Biochemist: The target is an archaeal protein containing the N-terminal domain of the transcription regulator TrmB. The site is largely helical, with a short strand and loops, and the binder is a nanobody, numbered sequentially like the target.

Target: MDSKIENDLISEIHLNPIQTKVYLLVTCYGKMTPQTISEKLKISLDDAHTAAKDLMNLGAFIDISETEFEAMHPRFTVVNMYRRMCERENIEFKRNKIVDSIGVILEKPYDDARTK

Starting binder: DVQLVESGGGLVQAGGSLRLSCAASGFTISDYTMYWGRQAPGKGREWVSGISDLEGDTAYASSVKGRFTISRDNAKNTLYLQMNNLKPEDTALYYCARLPDYGSKVPGAYYWGQGTQVTVSS

Folding the sequences together gives this model.
């Protein structure tokens, strides 16, 4: 199930594998530092930081302090990233049911991680 | 010049309402995803609500869902945040923001305003 979401993010939105894992980690578990991302995904600190910065430019993350990144709501962020992919690759932007469904599926874990 | 100017903040008692405005110039707001964020004293920034350039889809942070409503008036090039049933934990500097253009090379180069203070007394 999780690998299907990863595959859809790569195939439909053209995220690279590291960006995909970082996006899902922060979306599903809450705001994090690059150090925490690096530890949880077992990737270099540089790779974690670069992916988080890339996700900001794709319209998915914001920097909430000097050291932490947060994801915006997934029903919002998957559409943002898809639109930017369409613009980058000169594809006409239209509603994509697969992209929309990723946002729906991720909504509950996103909310659960941020509800206390 | 891209500029965002927030207004409508103030002091209000818990349970009250405020409407924030974000006047945009230098771009057309319906062409961009826009959002409201907030920053409480001594805390990091928090995403509050967004409105998509695509057909005006909206999303809200869990902490404000059902109480806050984002909207825009394209004729006035202005973004709004209607805040109802305000709580002391909503006290913050509220700012509006626009996502960067596609292909921006400056990481985190969101356009945002100076903010408008909302203070909710208990």
């Amino acid at each position: 199930m999780d690998s299907k979401i990863e595959n859809d993010l790569i195939s439909e939105i053209h995220l690279n594998p590291i960006q995909t894992k970082v996006y899902l980690l922060v979306t599903c578990y809450g705001k994090m530092t690059p150090q925490t991302i690096s530890e949880k995904l077992k990737i270099s600190l540089d790779d974690a930081h670069t992916a988080a910065k890339d996700l900001m430019n794709l319209g998915a993350f914001i920097d909430i302090s000097e050291t932490e990144f947060e994801a915006m709501h997934p029903r919002f962020t998957v559409v943002n990233m898809y639109r930017r992919m369409c613009e980058r690759e000169n594809i006409e932007f239209k509603r994509n049911k697969i992209v929309d469904s990723i946002g729906v599926i991720l909504e509950k874990p996103y909310d659960d991680a941020r509800t206390k | 010049d891209v500029q965002l100017v927030e207004s409508g903040g103030g002091l209000v008692q818990a349970g009250g309402s405020l409407r924030l405005s974000c006047a945009a110039s230098g771009f057309t707001i319906s062409d961009y995803t826009m959002y409201w964020g907030r920053q409480a004293p001594g805390k990091g920034r928090e995403w509050v609500s967004g409105i998509s350039d695509l057909e005006g889809d909206t999303a809200y942070a869990s902490s404000v869902k059902g109480r806050f409503t984002i909207s825009r008036d394209n004729a006035k090039n202005t973004l709004y945040l209607q805040m109802n049933n305000l709580k002391p934990e909503d006290t913050a500097l509220y700012y509006c923001a626009r996502l960067p253009d596609y292909g921006s090379k400056v990481p985190g180069a969101y356009y945002w305003g100076q903010g408008t203070q909302v203070t909710v007394s208990s």

Structural biologist: Every structure and binding effect we discuss is a computational prediction, not a measurement. All edits are in the binder, and each mutant is compared with the parent sequence, the best design so far.

Biochemist: Does asparagine in place of Tyr102, with alanine in place of Ser104, both in CDR3, weaken or strengthen binding?

Structural biologist: Neither; predicted binding is steady. The tyrosine lies against the target's Arg84, Glu87 and Arg88. The smaller asparagine loses Arg88 but hydrogen-bonds to Arg84, perhaps an even trade. Position 104 makes no lasting contact either way. The parent sequence stays.

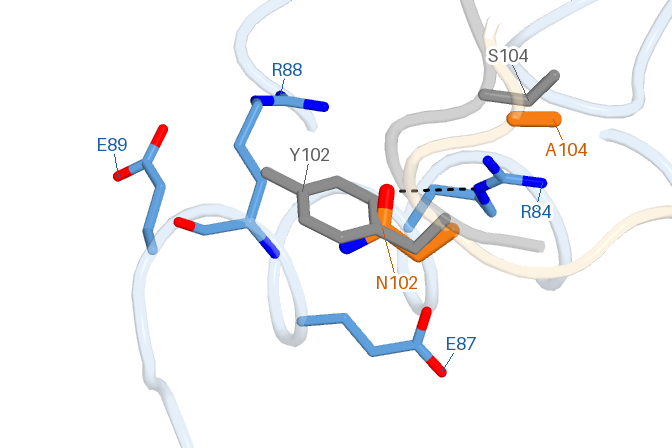
Asparagine in place of Tyr102 and alanine in place of Ser104, old side chains gray and new orange, with target Arg84, Glu87 and Arg88 in blue. Dashes in these pictures mark polar contacts in a single prediction; the description keeps to bonds found in a majority of the models.

Biochemist: How does aspartate in place of Ser52 in CDR2, with serine in place of Pro107 in CDR3, rank against the parent sequence?

Structural biologist: Level with it in the prediction, so neither is kept. Aspartate rests on the target's Phe76, which Ser52 only grazes. Position 107 exchanges faint contacts with target Lys53 and Asn57 for equally faint ones with Met56 and Asp63.

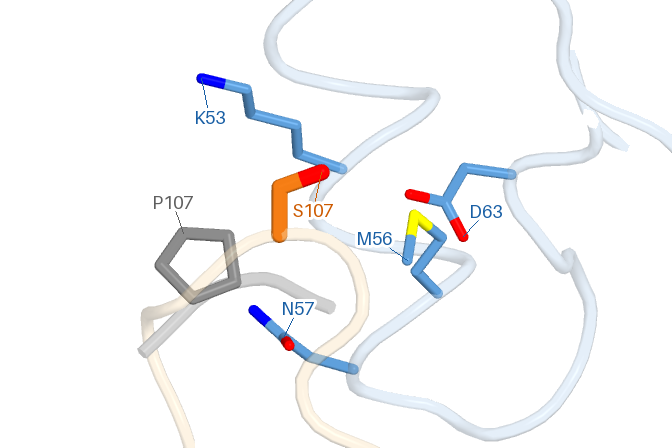
Serine in place of Pro107, with target Lys53, Met56, Asn57 and Asp63.

Biochemist: Should a CDR2 mutant with leucine in place of Ile51, arginine in place of Ser52 and phenylalanine in place of Leu54 bind worse?

Structural biologist: No, it is predicted to bind about the same. Arginine reaches across the target's Phe76 and Val79, while phenylalanine keeps target Phe93 but loses Arg95. Position 51 still just brushes Phe76, and the binder's Gly108 loses its backbone hydrogen bond to target Asn57. Gains and losses may cancel, and the parent sequence stands.

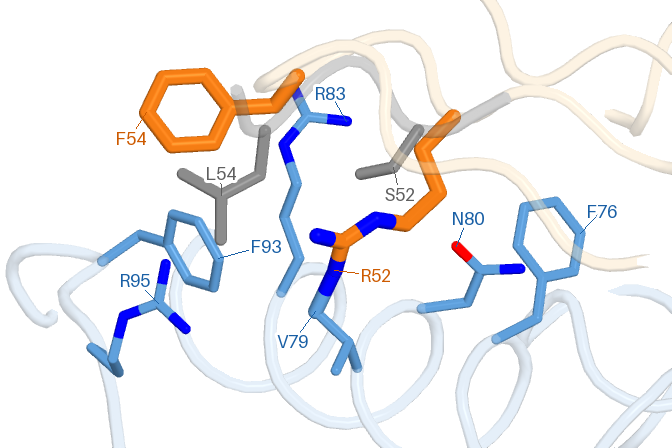
Phenylalanine in place of Leu54 and arginine in place of Ser52, with target Phe76, Val79, Phe93 and Arg95.

Biochemist: In which direction does leucine in place of Ile29, with aspartate in place of Thr33, both in CDR1, push binding?

Structural biologist: Upward, by prediction, and both join the parent sequence. Threonine touches the target's Phe76 and hydrogen-bonds to Asn80; aspartate instead forms a salt bridge with Arg84. A negative charge plausibly suits this arginine-rich helix, although the edit is not separated from Leu29, which has no stable contact. Elsewhere, binder Ser62 and Leu99 gain packing against target Asp111 and Phe76 respectively, while binder Gly108 loses its bond to Asn57.

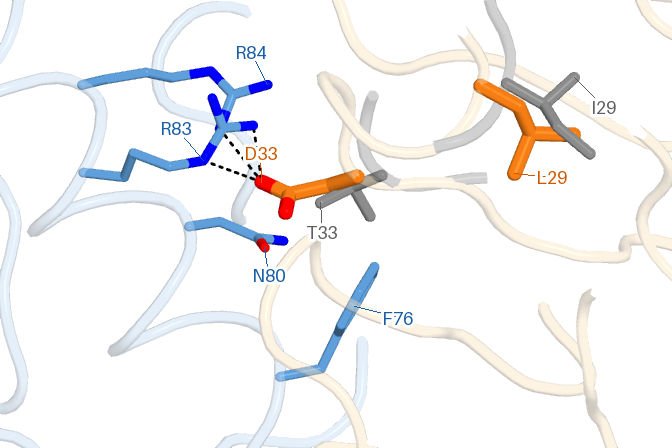
Aspartate in place of Thr33 and leucine in place of Ile29, with target Phe76, Asn80, Arg83 and Arg84.

Biochemist: Does glycine in place of Pro100, with leucine in place of Asp101, both in CDR3, make a weaker binder?

Structural biologist: Yes, a weaker one in the model, so both are dropped. Glycine preserves the backbone hydrogen bond to the target's Arg84, and leucine skims that residue where aspartate has no regular contact. The contacts don't explain the loss; possibly the loop needs proline's rigidity.

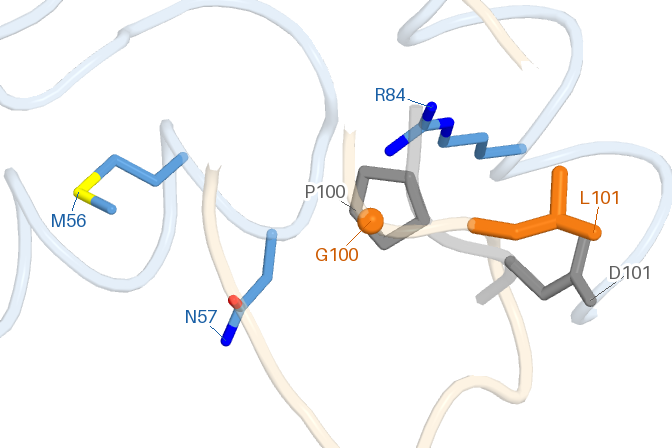
Glycine in place of Pro100 and leucine in place of Asp101, with target Met56, Asn57 and Arg84.

Biochemist: Does tyrosine in place of Asp33, with valine in place of Leu99 in CDR3, weaken or strengthen binding?

Structural biologist: It weakens predicted binding greatly. Tyrosine lies along the target's Phe76, Asn80 and Arg83, hydrogen-bonding to the last, but gives up the Arg84 salt bridge. Leucine touches target Met72 and Phe76, whereas the shorter valine reaches only Met72. The binder's framework Arg45 also loses its backbone bond to target Ile64. Either edit could be responsible, and neither is kept.

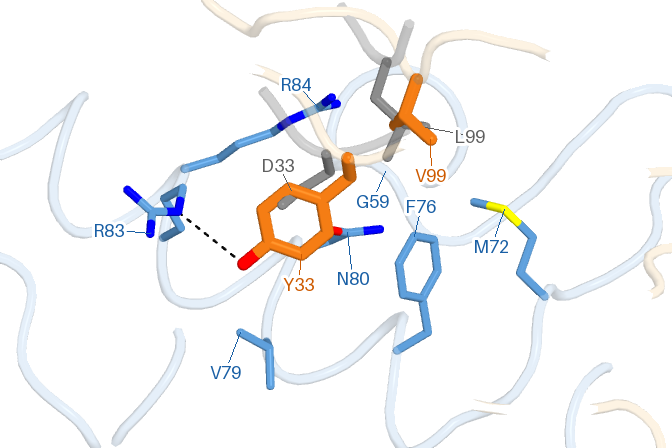
Tyrosine in place of Asp33 and valine in place of Leu99, with target Met72, Phe76, Arg83 and Arg84.

Biochemist: How would you rank isoleucine in place of Asp57 in CDR2, together with isoleucine in place of Ala109 and histidine in place of Tyr110 in CDR3?

Structural biologist: Above the parent sequence in predicted binding, so all three carry forward. Position 57 trades a salt bridge with the target's Arg95 for hydrophobic contact with Val79. Histidine keeps tyrosine's hydrogen bond to the target's Met56 backbone, loses the one to Phe61 and settles against Ile62. Position 109 remains out of contact. Target Asn57 gains packing from binder Pro100 and recovers its bond with Gly108. Better packing may explain the gain, but no single edit can claim it.

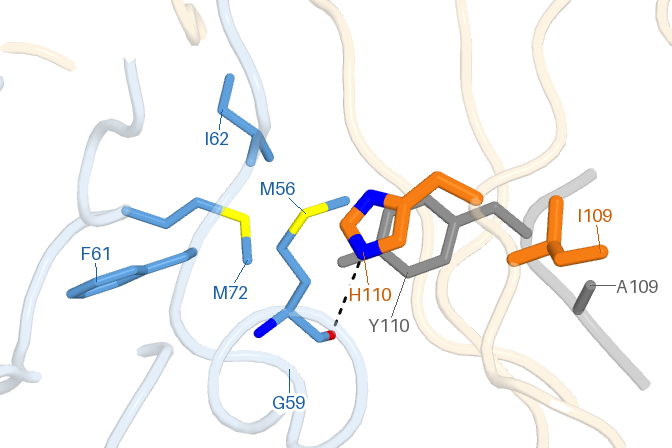
Histidine in place of Tyr110 and isoleucine in place of Ala109, with target Met56, Phe61 and Ile62.

Biochemist: Should the mutant with isoleucine in place of Leu99 and valine in place of Pro100 bind worse than this new parent sequence?

Structural biologist: Yes, far worse by prediction, and it is set aside. Isoleucine retains the target's Met72 and Phe76, but valine loses proline's contacts with Asn57 and Arg84. Binder Arg45 also loses its salt bridge and hydrogen bond to target Asp63, and binder Tyr35 leaves Met72. Two adjacent beta-branched residues may distort the loop and shift how the nanobody sits.

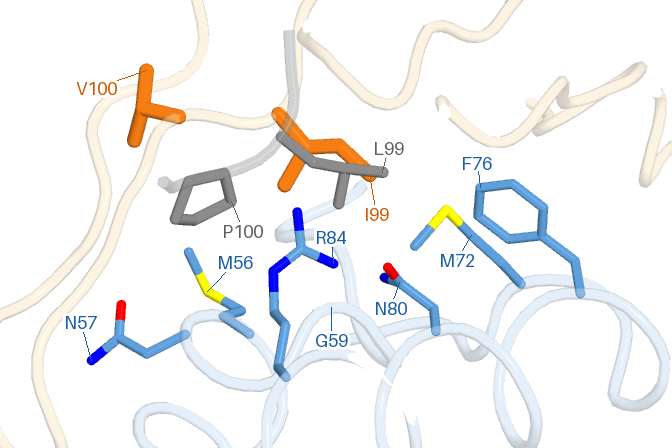
Isoleucine in place of Leu99 and valine in place of Pro100, with target Asn57, Met72, Phe76 and Arg84.

Biochemist: Which way does threonine in place of Asp33, with alanine in place of Leu99, push binding?

Structural biologist: Sharply downward in the model. Threonine returns to the target's Phe76 and Asn80 without the Arg84 salt bridge, and alanine seems too short to reach Met72 or Phe76. The backbone bond between binder Arg45 and target Ile64 goes too. Lost charge and lost packing may both contribute, and the parent sequence is unchanged.

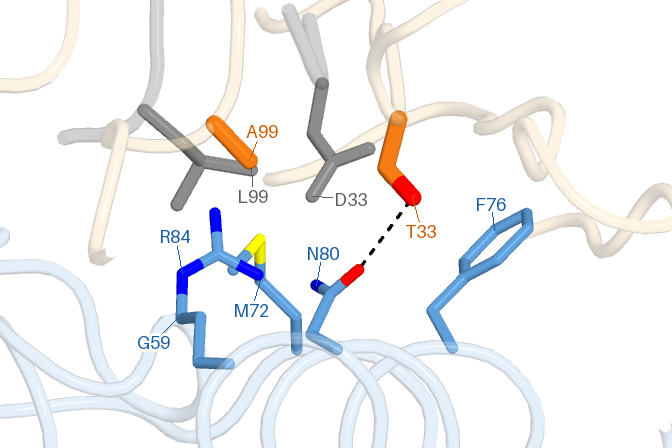
Threonine in place of Asp33 and alanine in place of Leu99, with target Met72, Phe76, Asn80 and Arg84.

Biochemist: Is the binder weaker with tyrosine in place of Glu55 in CDR2 and glutamine in place of Asp101?

Structural biologist: Not weaker, just equivalent in the prediction. Glutamate's salt bridge with the target's Arg95 gives way to tyrosine lying against Val79, Lys94, Arg95 and Asp100, with a hydrogen bond to the Asn96 backbone. That broader contact may merely repay the lost charge pair. Position 101 stays free of the target, and neither edit is adopted.

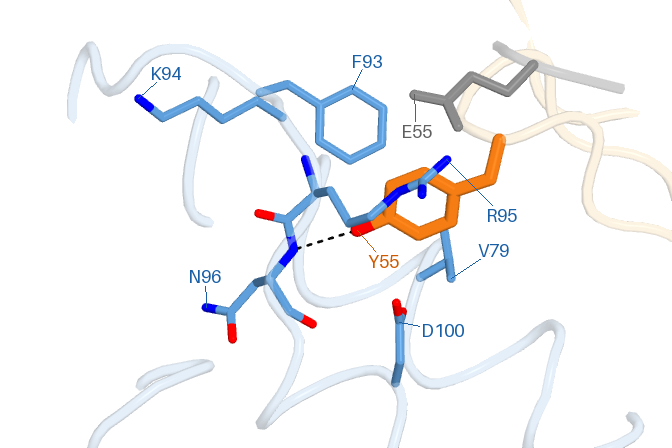
Tyrosine in place of Glu55, with target Val79, Lys94, Arg95, Asn96 and Asp100.

Biochemist: Do threonine in place of Asp33, aspartate in place of Ile57 and tyrosine in place of His110 weaken or strengthen binding?

Structural biologist: They weaken it, as modelled, and are not kept. These starting residues restore position 57's salt bridge to the target's Arg95, but sacrifice the Arg84 bridge and the packing against Val79 and Ile62. That supports the earlier edits as a group without ranking them.

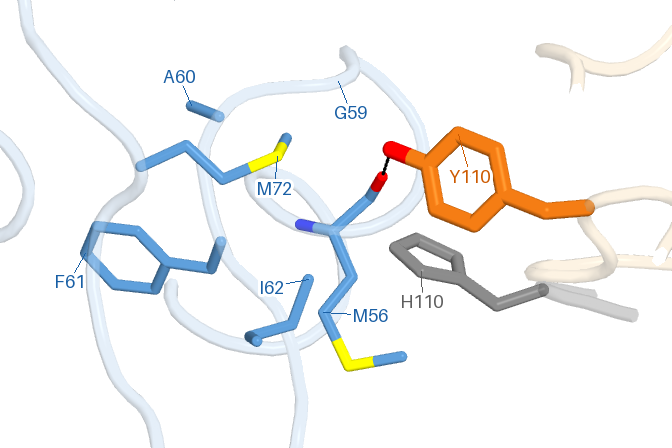
Tyrosine in place of His110, with target Met56, Phe61 and Ile62.

Biochemist: Where does asparagine in place of Ile57, with proline in place of Leu99, rank?

Structural biologist: Far below the parent sequence in predicted binding, so it is discarded. Asparagine loses the target's Val79 and only brushes Phe76. Proline has glancing contact with target Ile62 and Met72, where leucine sits against Met72 and Phe76. Binder Asp101 gains a salt bridge to target Arg84, but binder Arg45 loses its hold on Asp63. Poorer hydrophobic packing and an altered CDR3 backbone are plausible causes.

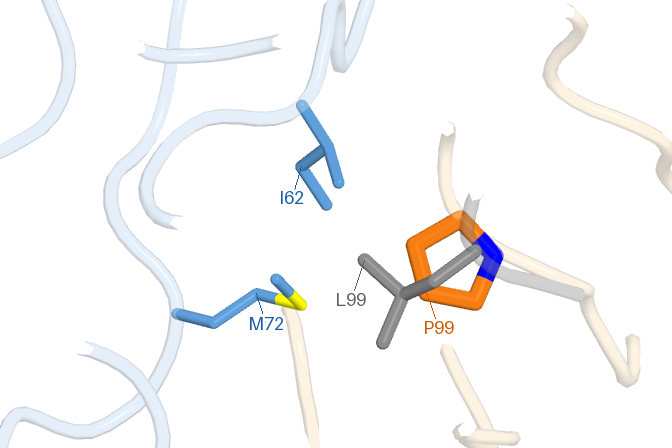
Proline in place of Leu99, the old binder overlaid on the new pose, with target Ile62 and Met72.

Biochemist: Should threonine in place of Asp33, with lysine in place of Pro100, make binding worse?

Structural biologist: Yes, it is expected to be worse, so the parent sequence stays. Threonine removes the salt bridge to the target's Arg84, while lysine brings a positive charge beside that arginine and loses proline's backbone bond and its contact with target Asn57. Together they probably turn attraction into repulsion.

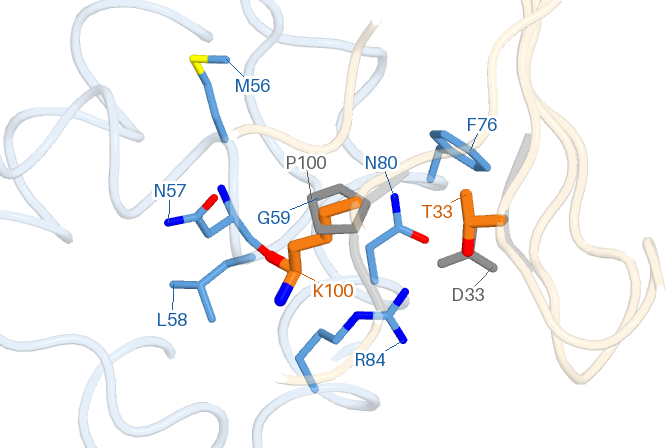
Lysine in place of Pro100 and threonine in place of Asp33, with target Asn57, Phe76 and Arg84.

Biochemist: In which direction does aspartate in place of Glu55, with valine in place of Pro100, move binding?

Structural biologist: Steeply downward, by prediction, and neither is retained. The shorter acid no longer reaches the target's Arg95, while valine here keeps proline's contacts with Asn57 and Arg84. Binder Trp47 and Tyr102 lose target Phe76 and Glu87 respectively. These changes only partly explain so large a drop.

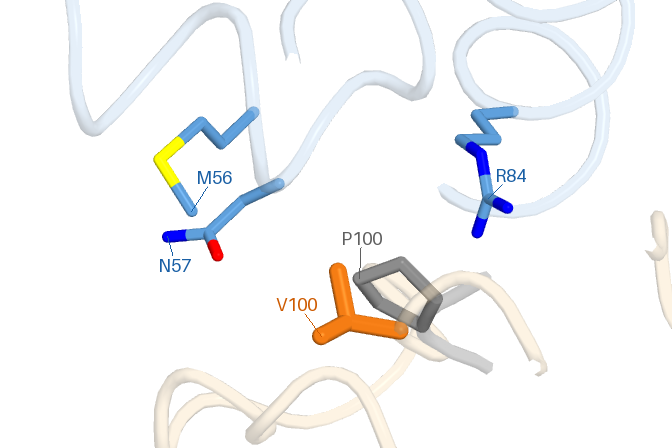
Valine in place of Pro100, with target Met56, Asn57 and Arg84.

Biochemist: Does lysine in place of Glu55, with lysine in place of Gly103 in CDR3, give a weaker binder?

Structural biologist: Yes, weaker as computed, so both are left behind. Position 55 loses its salt bridge to the target's Arg95, and position 103, previously out of contact, scarcely reaches Glu87. Binder Tyr35 also slips off target Met72. Extra positive charge is probably unwelcome near so many target arginines.

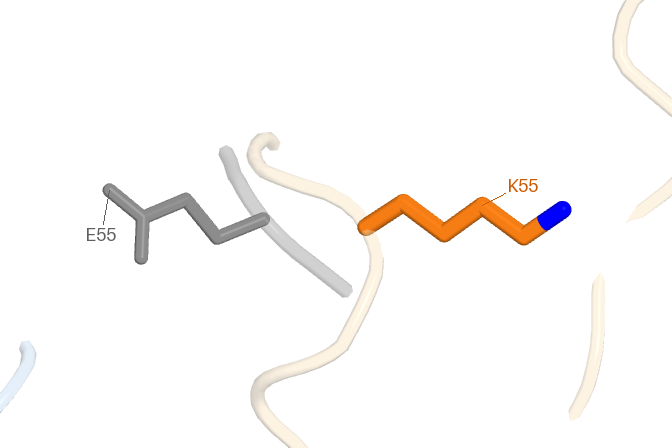
Lysine in place of Glu55, the old binder overlaid on the new pose, with no target residue near enough to draw.

Biochemist: Does proline in place of Gly103, with glycine in place of Ile109, weaken or strengthen binding?

Structural biologist: It strengthens predicted binding, and both enter the parent sequence. Neither position has a stable target contact before or after, so the effect may come through the shape of CDR3. Binder Asp33 gains packing against target Arg83, and binder Leu54 against Lys94 and Arg95. Meanwhile binder Leu99 leaves target Phe76, and Gly108 loses its bond to target Asn57.

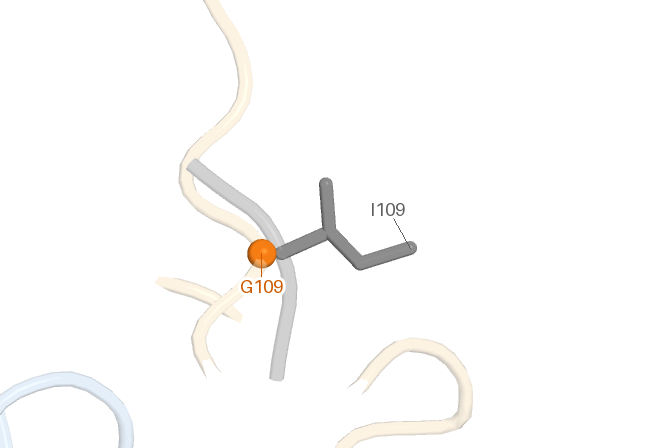
Glycine in place of Ile109, with no target residue near enough to draw.

Biochemist: How should we rank glutamine in place of Ser52, glycine in place of Pro100 and leucine in place of Asp101?

Structural biologist: Far below the parent sequence in the prediction, so none is kept. Glutamine makes fuller contact with the target's Phe76 than serine does, but glycine loses Asn57 and the backbone bond to Arg84. Leucine finds no partner. Binder Asp33 loses packing against target Asn80 and Arg83, and binder Tyr35 against Phe76, which would fit a loosened loop unsettling its neighbours.

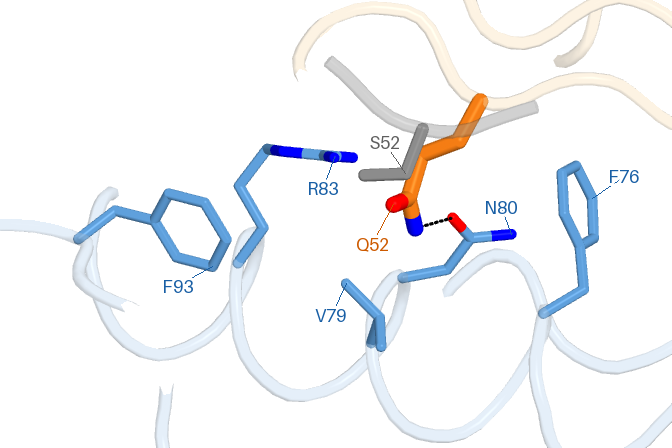
Glutamine in place of Ser52, with target Phe76, Val79, Arg83 and Phe93.

Biochemist: Should phenylalanine in place of Tyr35 in CDR1, with tyrosine in place of Ile51 and lysine in place of Ile57, make binding worse?

Structural biologist: Yes, much worse as modelled, and the parent sequence stands. Without its hydroxyl, residue 35 keeps the target's Ile62 and Met72 but loses Phe76, which position 51 still only grazes. Lysine forms a salt bridge with target Asp100 at the expense of isoleucine's packing against Val79 and Arg95. The new charge pair apparently cannot offset the combined losses.

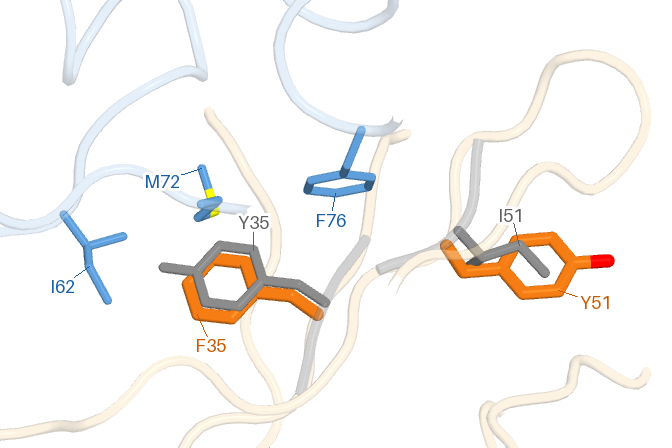
Phenylalanine in place of Tyr35 and tyrosine in place of Ile51, with target Ile62, Met72 and Phe76.

Biochemist: Which design comes out best overall?

Structural biologist: The one carrying Leu29, Asp33, Ile57, Pro103, Gly109 and His110. It is predicted to bind far better than the start, and its interface is modelled with confidence.

Final binder: DVQLVESGGGLVQAGGSLRLSCAASGFTLSDYDMYWGRQAPGKGREWVSGISDLEGITAYASSVKGRFTISRDNAKNTLYLQMNNLKPEDTALYYCARLPDYPSKVPGGHYWGQGTQVTVSS

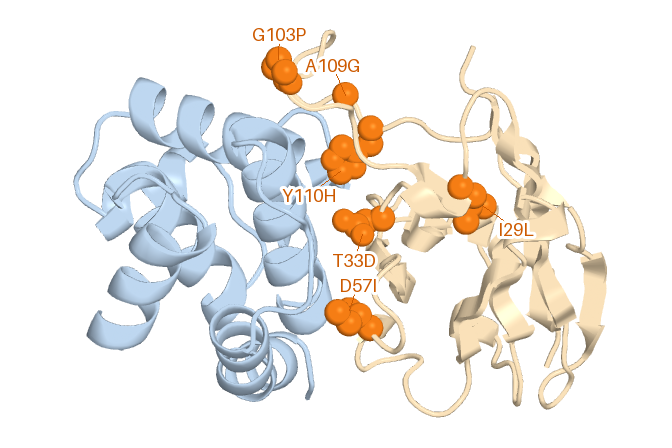
The whole final complex, target pale blue and binder pale orange, with side chains that differ from the start as orange spheres.

Biochemist: So what does this target want from a binder?

Structural biologist: The predictions favor acids facing its arginine-rich helix: binder Asp33 and Asp53 both pair with target Arg83 in the final model. They favor aromatic Tyr35 and Trp47 over the target's Met72 and Phe76, and aliphatic Leu54 and Ile57 against its Phe93 and Val79 respectively. In the framework, Arg45 holds the target's strand at Asp63 and Ile64, Lys65 pairs with its Glu107, and Ser62 hydrogen-bonds to its Thr115.

In CDR3, they favor Leu99, which ends up against target Gly59 and Asn80, Pro100 beside target Asn57 and Arg84, and His110 bonded to the target's Met56 backbone. Binder Pro103 and Gly109 appear to help indirectly as a pair.

The predictions argue against replacing the binder's Leu99, Pro100 or Asp33, or adding lysines around this basic surface. Every such mutant ranks lower, although each carries several edits, so the individual blame remains an inference.